Design review of a minibinder against the ribonuclease P protein component

The starting design was a 69-residue, three-helix minibinder set against a lysine- and arginine-rich face of its target, the ribonuclease P protein component. All structures and outcomes described here are computed predictions, and none comes from an assay.

Target sequence: MTPPETPTSGTATQGTESPAVSVCLDVMKKRSDFLAAARARKQGTKAMMVQARKRRATESVDPDVIRIGYTCSKKVGNAVARNRAKRRMREVARLVLPKVGKPGWDYVLIGRRDETAVRDFVSLQGDLKYALKKLHSDG

Starting binder sequence: DLSEEDEIDLMMEVQRDLWLIKQKNPGLSTEELVKRARKMYENELDPSERKVFEEFIEFYEEMMKEAAQ

Computed backbone of the complex, before any changes:
């Protein structure tokens, strides 16, 4: 009783190349990089705080690369909840940063256990887009 | 002792807490912000975590001093 379409093309990826242009996203892991971002401008949203900084020319990171760091409270409770919040932020960043992130910039997403994990996913994307619009609008 | 990832998570959570307190109380001095953060974490940290917390507080105080110039 299910006329359902099962031919979801979710399995169509056979190493098909993406569009002609790709954005390089590197994940930040070093304490010093996060501390450098802590000095930069910050924008809060409902589910996360976002930090953004333009790297200096003297830094030895490829100027064409966007870097992204993810953090979540150690007080979130169990590891499952923390991993879920970080996964959701990674997913949002992968959709948003290629479109609106700037080469040569570092971004840090600082999530909250309860808010990051439960906010509607489209709304999380909007939160990040809003934060980047504000952080890029230095005037 | 904490892993680097755990140190980073703690530091950024403390930064967010300080930022939120200041957003709600824009007239607080750095000393008052730090006092509130210390109270918030007073009984929440083991010795290794306390060390990282205090290192970040020193960093935060320096950062805020620079921003005031």
């Amino acid at each position: 009783m299910t006329p359902p379409e099962t031919p979801t093309s979710g399995t169509a990826t056979q190493g098909t190349e993406s569009p002609a242009v790709s954005v390089c996203l590197d994940v930040m892991k070093k304490r010093s990089d996060f501390l450098a971002a802590a000095r930069a401008r910050k924008q809060g949203t409902k589910a996360m705080m976002v930090q953004a900084r333009k790297r200096r020319a003297t830094e030895s990171v490829d100027p064409d690369v966007i870097r992204i760091g993810y953090t979540c409270s150690k007080k979130v409770g169990n590891a499952v909840a923390r991993n879920r919040a970080k996964r959701r932020m990674r997913e949002v960043a992968r959709l948003v940063l290629p479109k609106v992130g700037k080469p040569g910039w570092d971004y840090v997403l600082i999530g909250r256990r309860d808010e990051t994990a439960v906010r509607d996913f489209v709304s999380l994307q909007g939160d990040l887009k809003y934060a980047l619009k504000k952080l890029h609008s230095d005037g | 002792d904490l892993s680097e990832e755990d140190e980073i998570d703690l530091m950024m959570e403390v930064q967010r807490d300080l930022w939120l307190i200041k957003q709600k109380n824009p007239g607080l001095s750095t000393e008052e912000l730090v006092k509130r953060a210390r109270k918030m974490y007073e009984n929440e940290l083991d010795p290794s975590e306390r060390k990282v917390f205090e290192e970040f507080i020193e960093f935060y105080e320096e950062m805020m001093k620079e921003a005031a110039q």

The binder's first helix made most of the contacts. Its Ile8 and Met12 lay against target Phe34, Gln15 and Trp19 reached target Lys42, and its acidic residues paired with target Arg31 and Lys86. The second helix touched target Lys75 through Tyr41. The third ran along target Leu35, Ala38 and Arg39. Each variant was made from the running best and compared with it, and mutations always refer to the binder.

The first variant was W19Y/E49D/F59Y. Trp19 had rested on target Lys42, Gly44 and Met49, Glu49 had no steady contact, and Phe59 lay against target Leu35, Ala38 and Arg39. The combination was predicted to impair binding. Asp49 formed a salt bridge with target Lys74 and Tyr59 hydrogen-bonded to the backbone of target Leu35, but the tyrosines gave up target Gly44 and Ala38, and binder Asp6 left Lys74. The lost packing may have outweighed the polar gains.

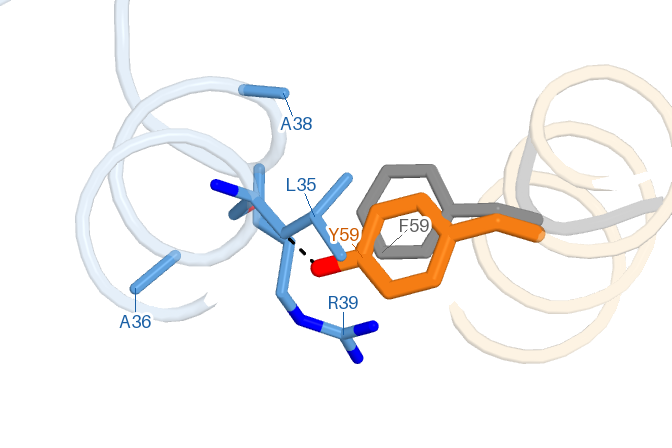
F59Y beside target Leu35, Ala36, Ala38 and Arg39, with the old side chain gray, the new one orange and target residues blue. Only one of the repeated predictions is pictured each time, with dashes for its possible hydrogen bonds; only those that persist from model to model count as bonds in the text.

D6P/E7L/F59M changed Asp6, which touched target Lys74, Glu7, which paired with target Arg31, and Phe59 over target Leu35. Predicted affinity decreased sharply, and the binder could not be placed reliably. Removing two acids facing a basic surface, along with an aromatic ring, could account for this, though no single mutation can be blamed.

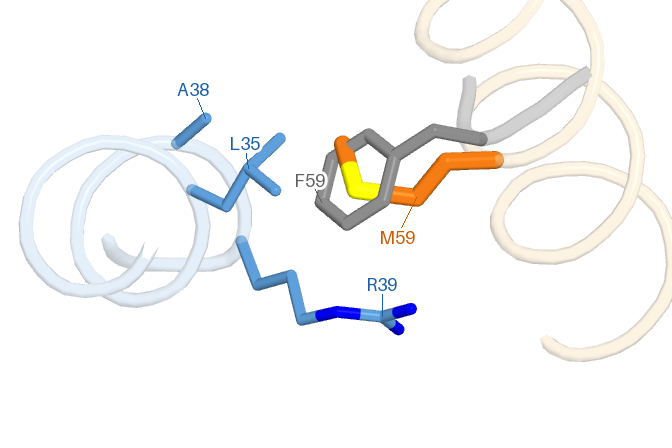
F59M with target Leu35, Ala38 and Arg39.

In D6R/I8S/F59L, Asp6 and Phe59 were replaced along with Ile8, which sat against target Arg31 and Phe34. This variant came out far behind in the prediction, with no dependable binding arrangement. Arginine brought positive charge to a basic region and serine removed hydrophobic bulk, both plausible costs.

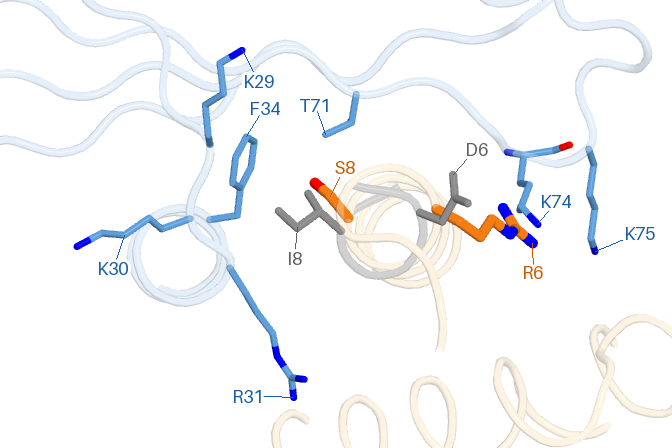
I8S and D6R laid onto the earlier design's pose, near target Arg31, Phe34, Lys74 and Lys75.

E55I replaced a third-helix glutamate that formed a salt bridge with target Arg31. It was predicted to improve binding and became the running best. Ile55 made no lasting target contact, while binder Asp9 gained a salt bridge with target Arg82 and Asp6 left target Lys74. The old bridge may have been dispensable because binder Glu7 also paired with Arg31, but the contacts do not clearly explain the gain.

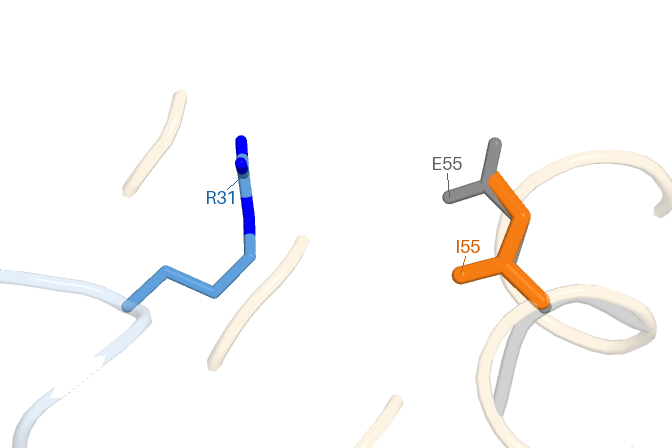
E55I and target Arg31.

Next came M12W/R16L/F59M. Met12 lay against target Phe34, Thr71 and Ile110, Arg16 against target Met49, Ile110 and the like-charged Arg112, and Phe59 on its helical patch. The variant was predicted to bind much more weakly. Trp12 touched more of the target and hydrogen-bonded to its Gln51, and Leu16 met target Lys42 and Ile110, but Met59 kept only target Leu35. Binder Asp9 and Trp19 also lost packing, so the bulky tryptophan may have displaced the first helix while the third lost its grip.

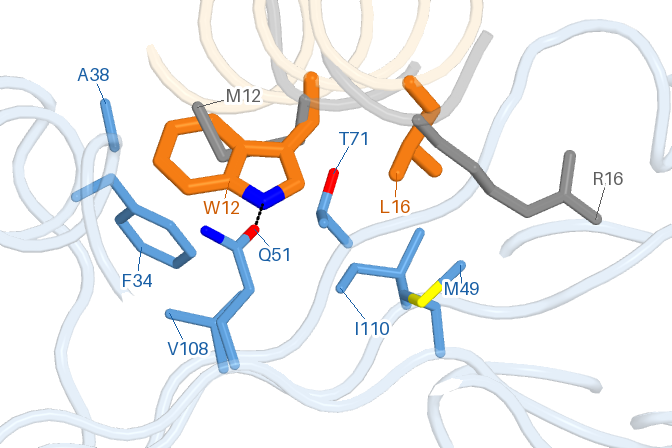
M12W and R16L among target Phe34, Met49, Gln51, Thr71 and Ile110.

W19Y was then tried alone, at the tryptophan covering target Lys42, Gly44 and Met49. Predicted affinity decreased. Tyrosine kept Lys42 and Met49 but no longer reached Gly44, suggesting that the larger ring covered this patch better in this background.

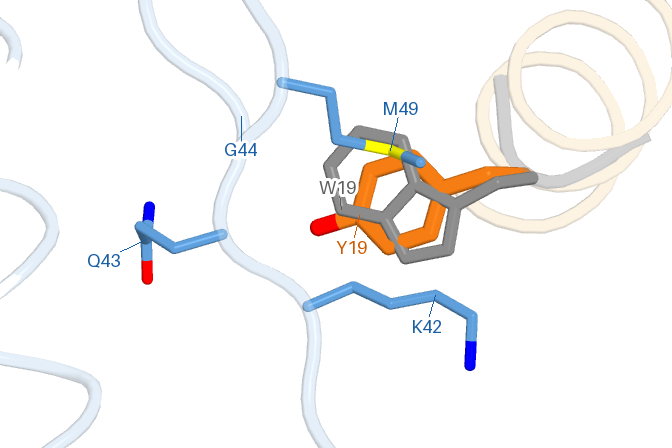
W19Y with target Lys42, Gln43, Gly44 and Met49.

M63Q altered the third-helix methionine lying against target Arg39. The mutation was predicted to impair binding severely. Gln63 still touched Arg39, and binder Met12 added target Ala38, so the contacts leave the loss unexplained. A polar amide may suit the hydrocarbon stem of arginine less well than methionine does.

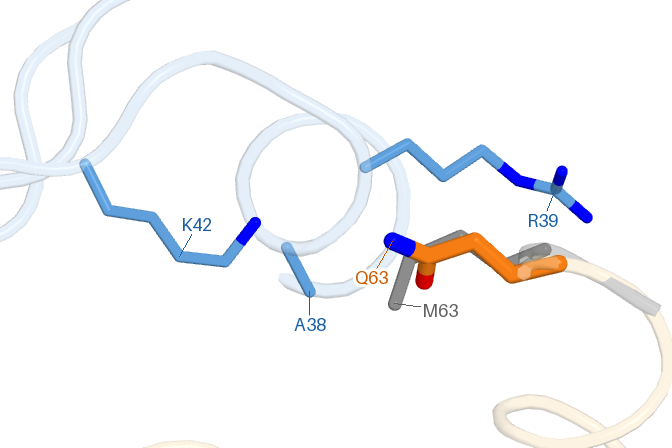
M63Q near target Ala38, Arg39 and Lys42.

Q15K/R16Y/E49D involved Gln15, which touched target Ala38 and Lys42 and hydrogen-bonded to target Gln51, and Arg16 beside target Ile110 and Arg112. It also shortened Glu49, which in the running best paired with target Lys74. The prediction put this variant far behind and gave no trustworthy placement. A new lysine beside target Lys42 may have been repelled, although the other mutations could have contributed.

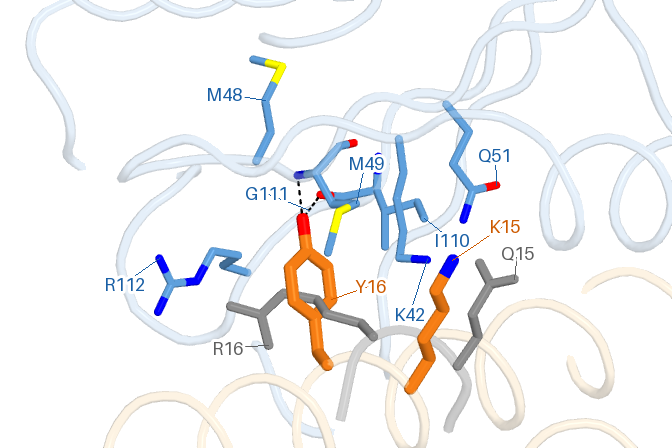
R16Y and Q15K near target Lys42, Met49, Gln51, Ile110 and Arg112.

Q15R changed only that glutamine, with its hydrogen bond to target Gln51. It was predicted to bind far more weakly. Arg15 hydrogen-bonded to the backbone of target Ala38 but lost Gln51 and put its charge close to target Lys42. Repulsion is a likely cause and would also fit the lysine variant.

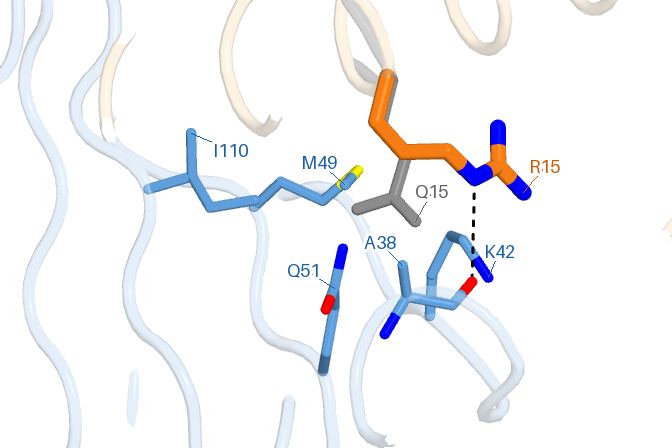
Q15R with target Ala38, Lys42 and Gln51.

I8Y put an aromatic ring in place of the isoleucine against target Arg31 and Phe34. Predicted affinity decreased steeply, and the binder's position became uncertain. The site may be too confined for tyrosine.

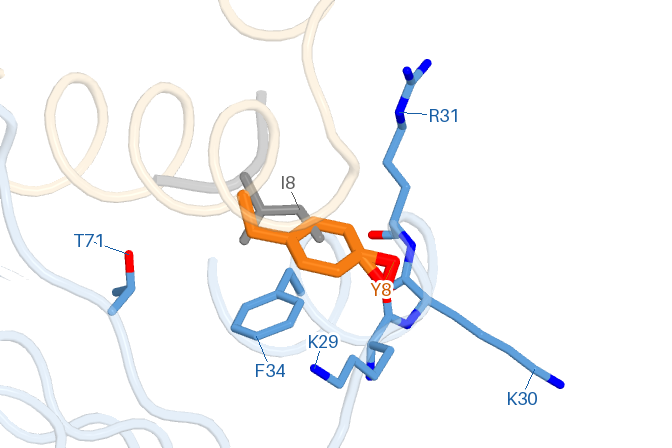
I8Y near target Lys30, Arg31, Phe34 and Thr71.

E66R reversed the charge of the glutamate paired with target Arg39. This was predicted to impair binding greatly. Arg66 found no stable partner, and binder Arg16 lost target Ile110. Exchanging attraction for possible repulsion probably loosened this end of the third helix.

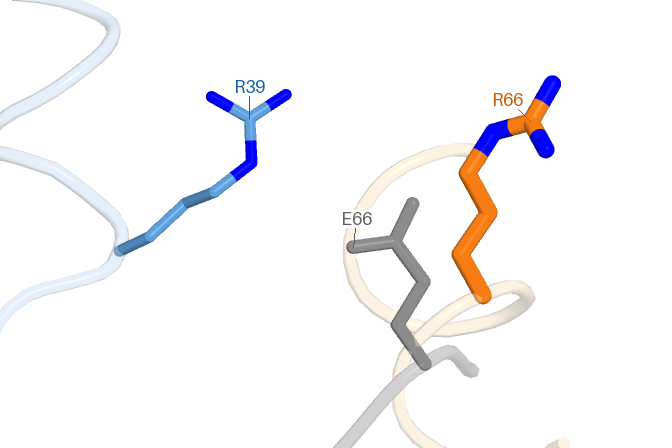
E66R and target Arg39.

Q15S/W19Y/F59Y changed Gln15 at target Ala38, Lys42 and Gln51, Trp19 at target Lys42, Gly44 and Met49, and Phe59 at target Leu35, Ala38 and Arg39. The variant came out ahead in the prediction, and all three mutations joined E55I in the running best. Ser15 made little contact, Tyr19 kept Lys42 and Met49, and Tyr59 lay on Leu35 and Arg39 while hydrogen-bonding to the Leu35 backbone. Binder Asp17 gained a salt bridge and Tyr41 a hydrogen bond, both with target Lys75. Binder Leu20 reached target Met49, and Arg16 stopped pressing on target Arg112. The small serine may have let the helix settle differently. Both tyrosines had appeared in a less favorable variant, however, and serine was not tested alone, so the credit belongs to the combination.

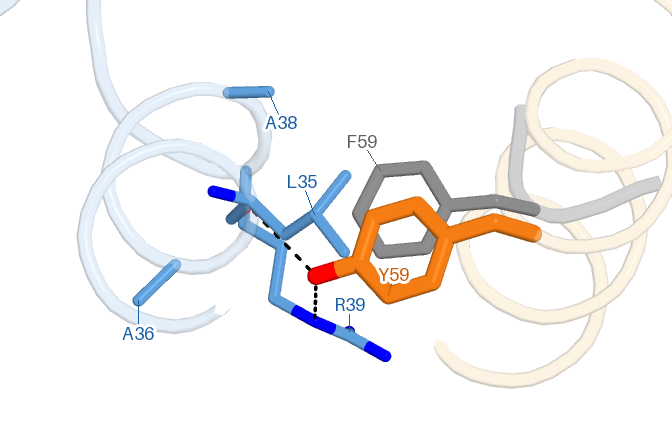
F59Y with target Leu35, Ala36, Ala38 and Arg39.

M63I returned to the methionine on target Arg39 with a branched hydrophobic residue. It was predicted to bind much more weakly. Ile63 still touched Arg39, so the contacts again offered no explanation. Since glutamine also fared poorly, the position may need methionine's combination of reach, flexibility and nonpolar character.

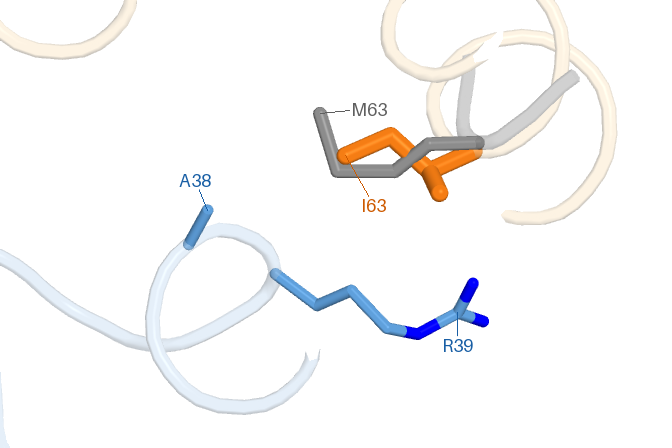
M63I beside target Ala38 and Arg39.

Y59M replaced the tyrosine that lay on target Leu35 and Arg39 and bonded to the Leu35 backbone. A large decrease in affinity was predicted. Met59 kept only the packing on Leu35. An aromatic ring seems better able to span both residues, consistent with the poor showing of earlier variants carrying methionine or leucine here.

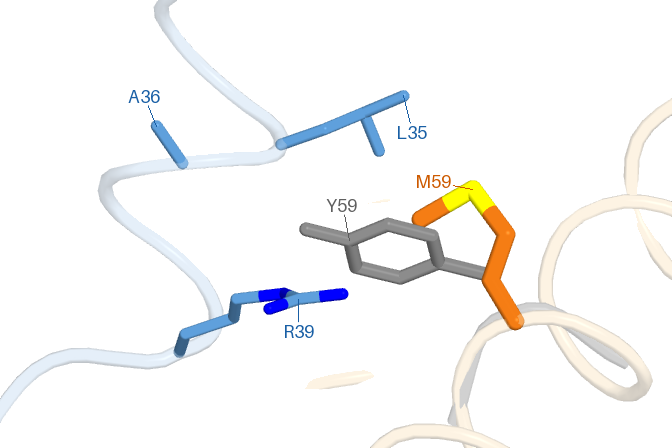
Y59M with target Leu35, Ala36 and Arg39.

E66R was tried again in the new background, where Glu66 still paired with target Arg39. It came out well behind in the prediction. Arg66 once more had no steady contact, strengthening the inference that this position needs its negative charge.

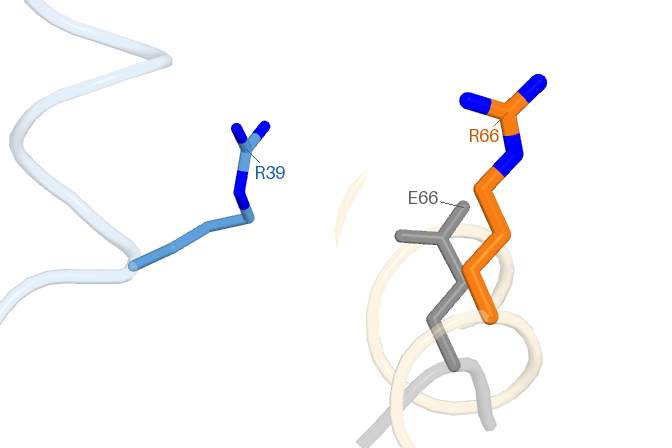
E66R shown with target Arg39.

M11W/M12Y/F56M changed Met11 on target Arg31 and Leu35, Met12 on target Phe34, Thr71 and Ile110, and Phe56 on target Leu35 and Ala38. The set was predicted to impair binding heavily, and no reliable complex emerged. Two added rings may have crowded the hydrophobic center, though their effects cannot be separated from that of F56M.

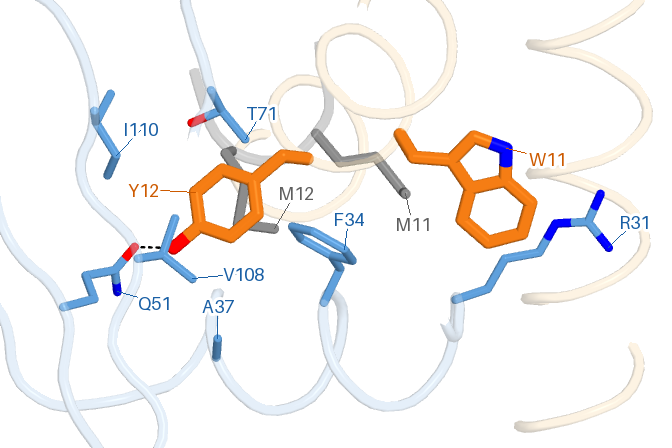
M12Y and M11W near target Arg31, Phe34, Gln51, Thr71 and Ile110.

M12Y alone replaced the methionine nestled among target Phe34, Thr71 and Ile110. Predicted affinity decreased drastically, again without a convincing placement. Together with the tryptophan variant, this suggests that the site takes a flexible chain more readily than a large, rigid ring.

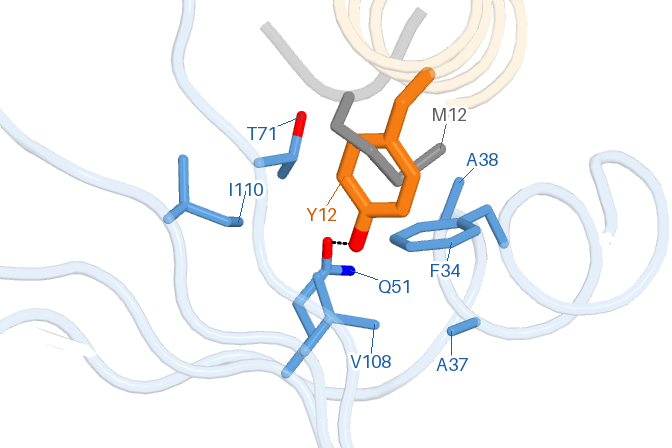
M12Y among target Phe34, Ala38, Gln51, Thr71 and Ile110.

D6E/I8L/E66R changed Asp6, by now paired with target Arg82, Ile8 on target Arg31 and Phe34, and Glu66 at target Arg39. The variant was predicted to bind far more weakly, and its position on the target was unresolved. E66R had been very costly alone, so the result says little about the two conservative mutations.

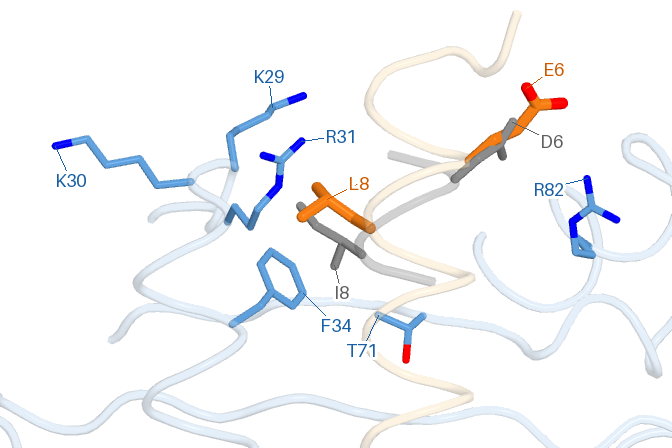
I8L and D6E near target Arg31, Phe34, Thr71 and Arg82.

The best design overall carried Q15S/W19Y/E55I/F59Y. It was predicted to bind much more tightly than the starting design, and its interface was modelled with confidence.

Final binder sequence: DLSEEDEIDLMMEVSRDLYLIKQKNPGLSTEELVKRARKMYENELDPSERKVFEIFIEYYEEMMKEAAQ

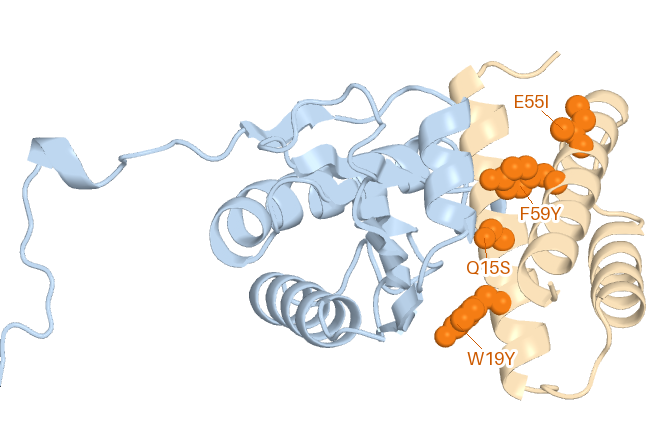
The whole final complex, with the target pale blue, the binder pale orange and the side chains that differ from the start as orange spheres.

The predictions favor a binder with closely fitted hydrophobic residues surrounded by acids. On the first helix, they favor Ile8 against target Arg31 and Phe34, and Met12 among target Phe34, Thr71 and Ile110. On the third, they favor an aromatic residue at 59 across target Leu35 and Arg39, with Met63 and Glu66 also engaging Arg39. The final model further paired binder Glu7 with target Arg31, Glu5, Asp6 and Asp9 with target Arg82 or Lys86, Asp17 with target Lys75 and Glu49 with target Lys74, though these pairs were not tested singly. Not every salt bridge was needed, as E55I showed. Serine at binder position 15 and tyrosine at 19 were favored only together with Tyr59, and tryptophan was preferred at 19 when that position changed alone. The predictions argue against positive charge at binder positions 15 and 66, large rings at 8 and 12, methionine at 59, and glutamine or isoleucine at 63.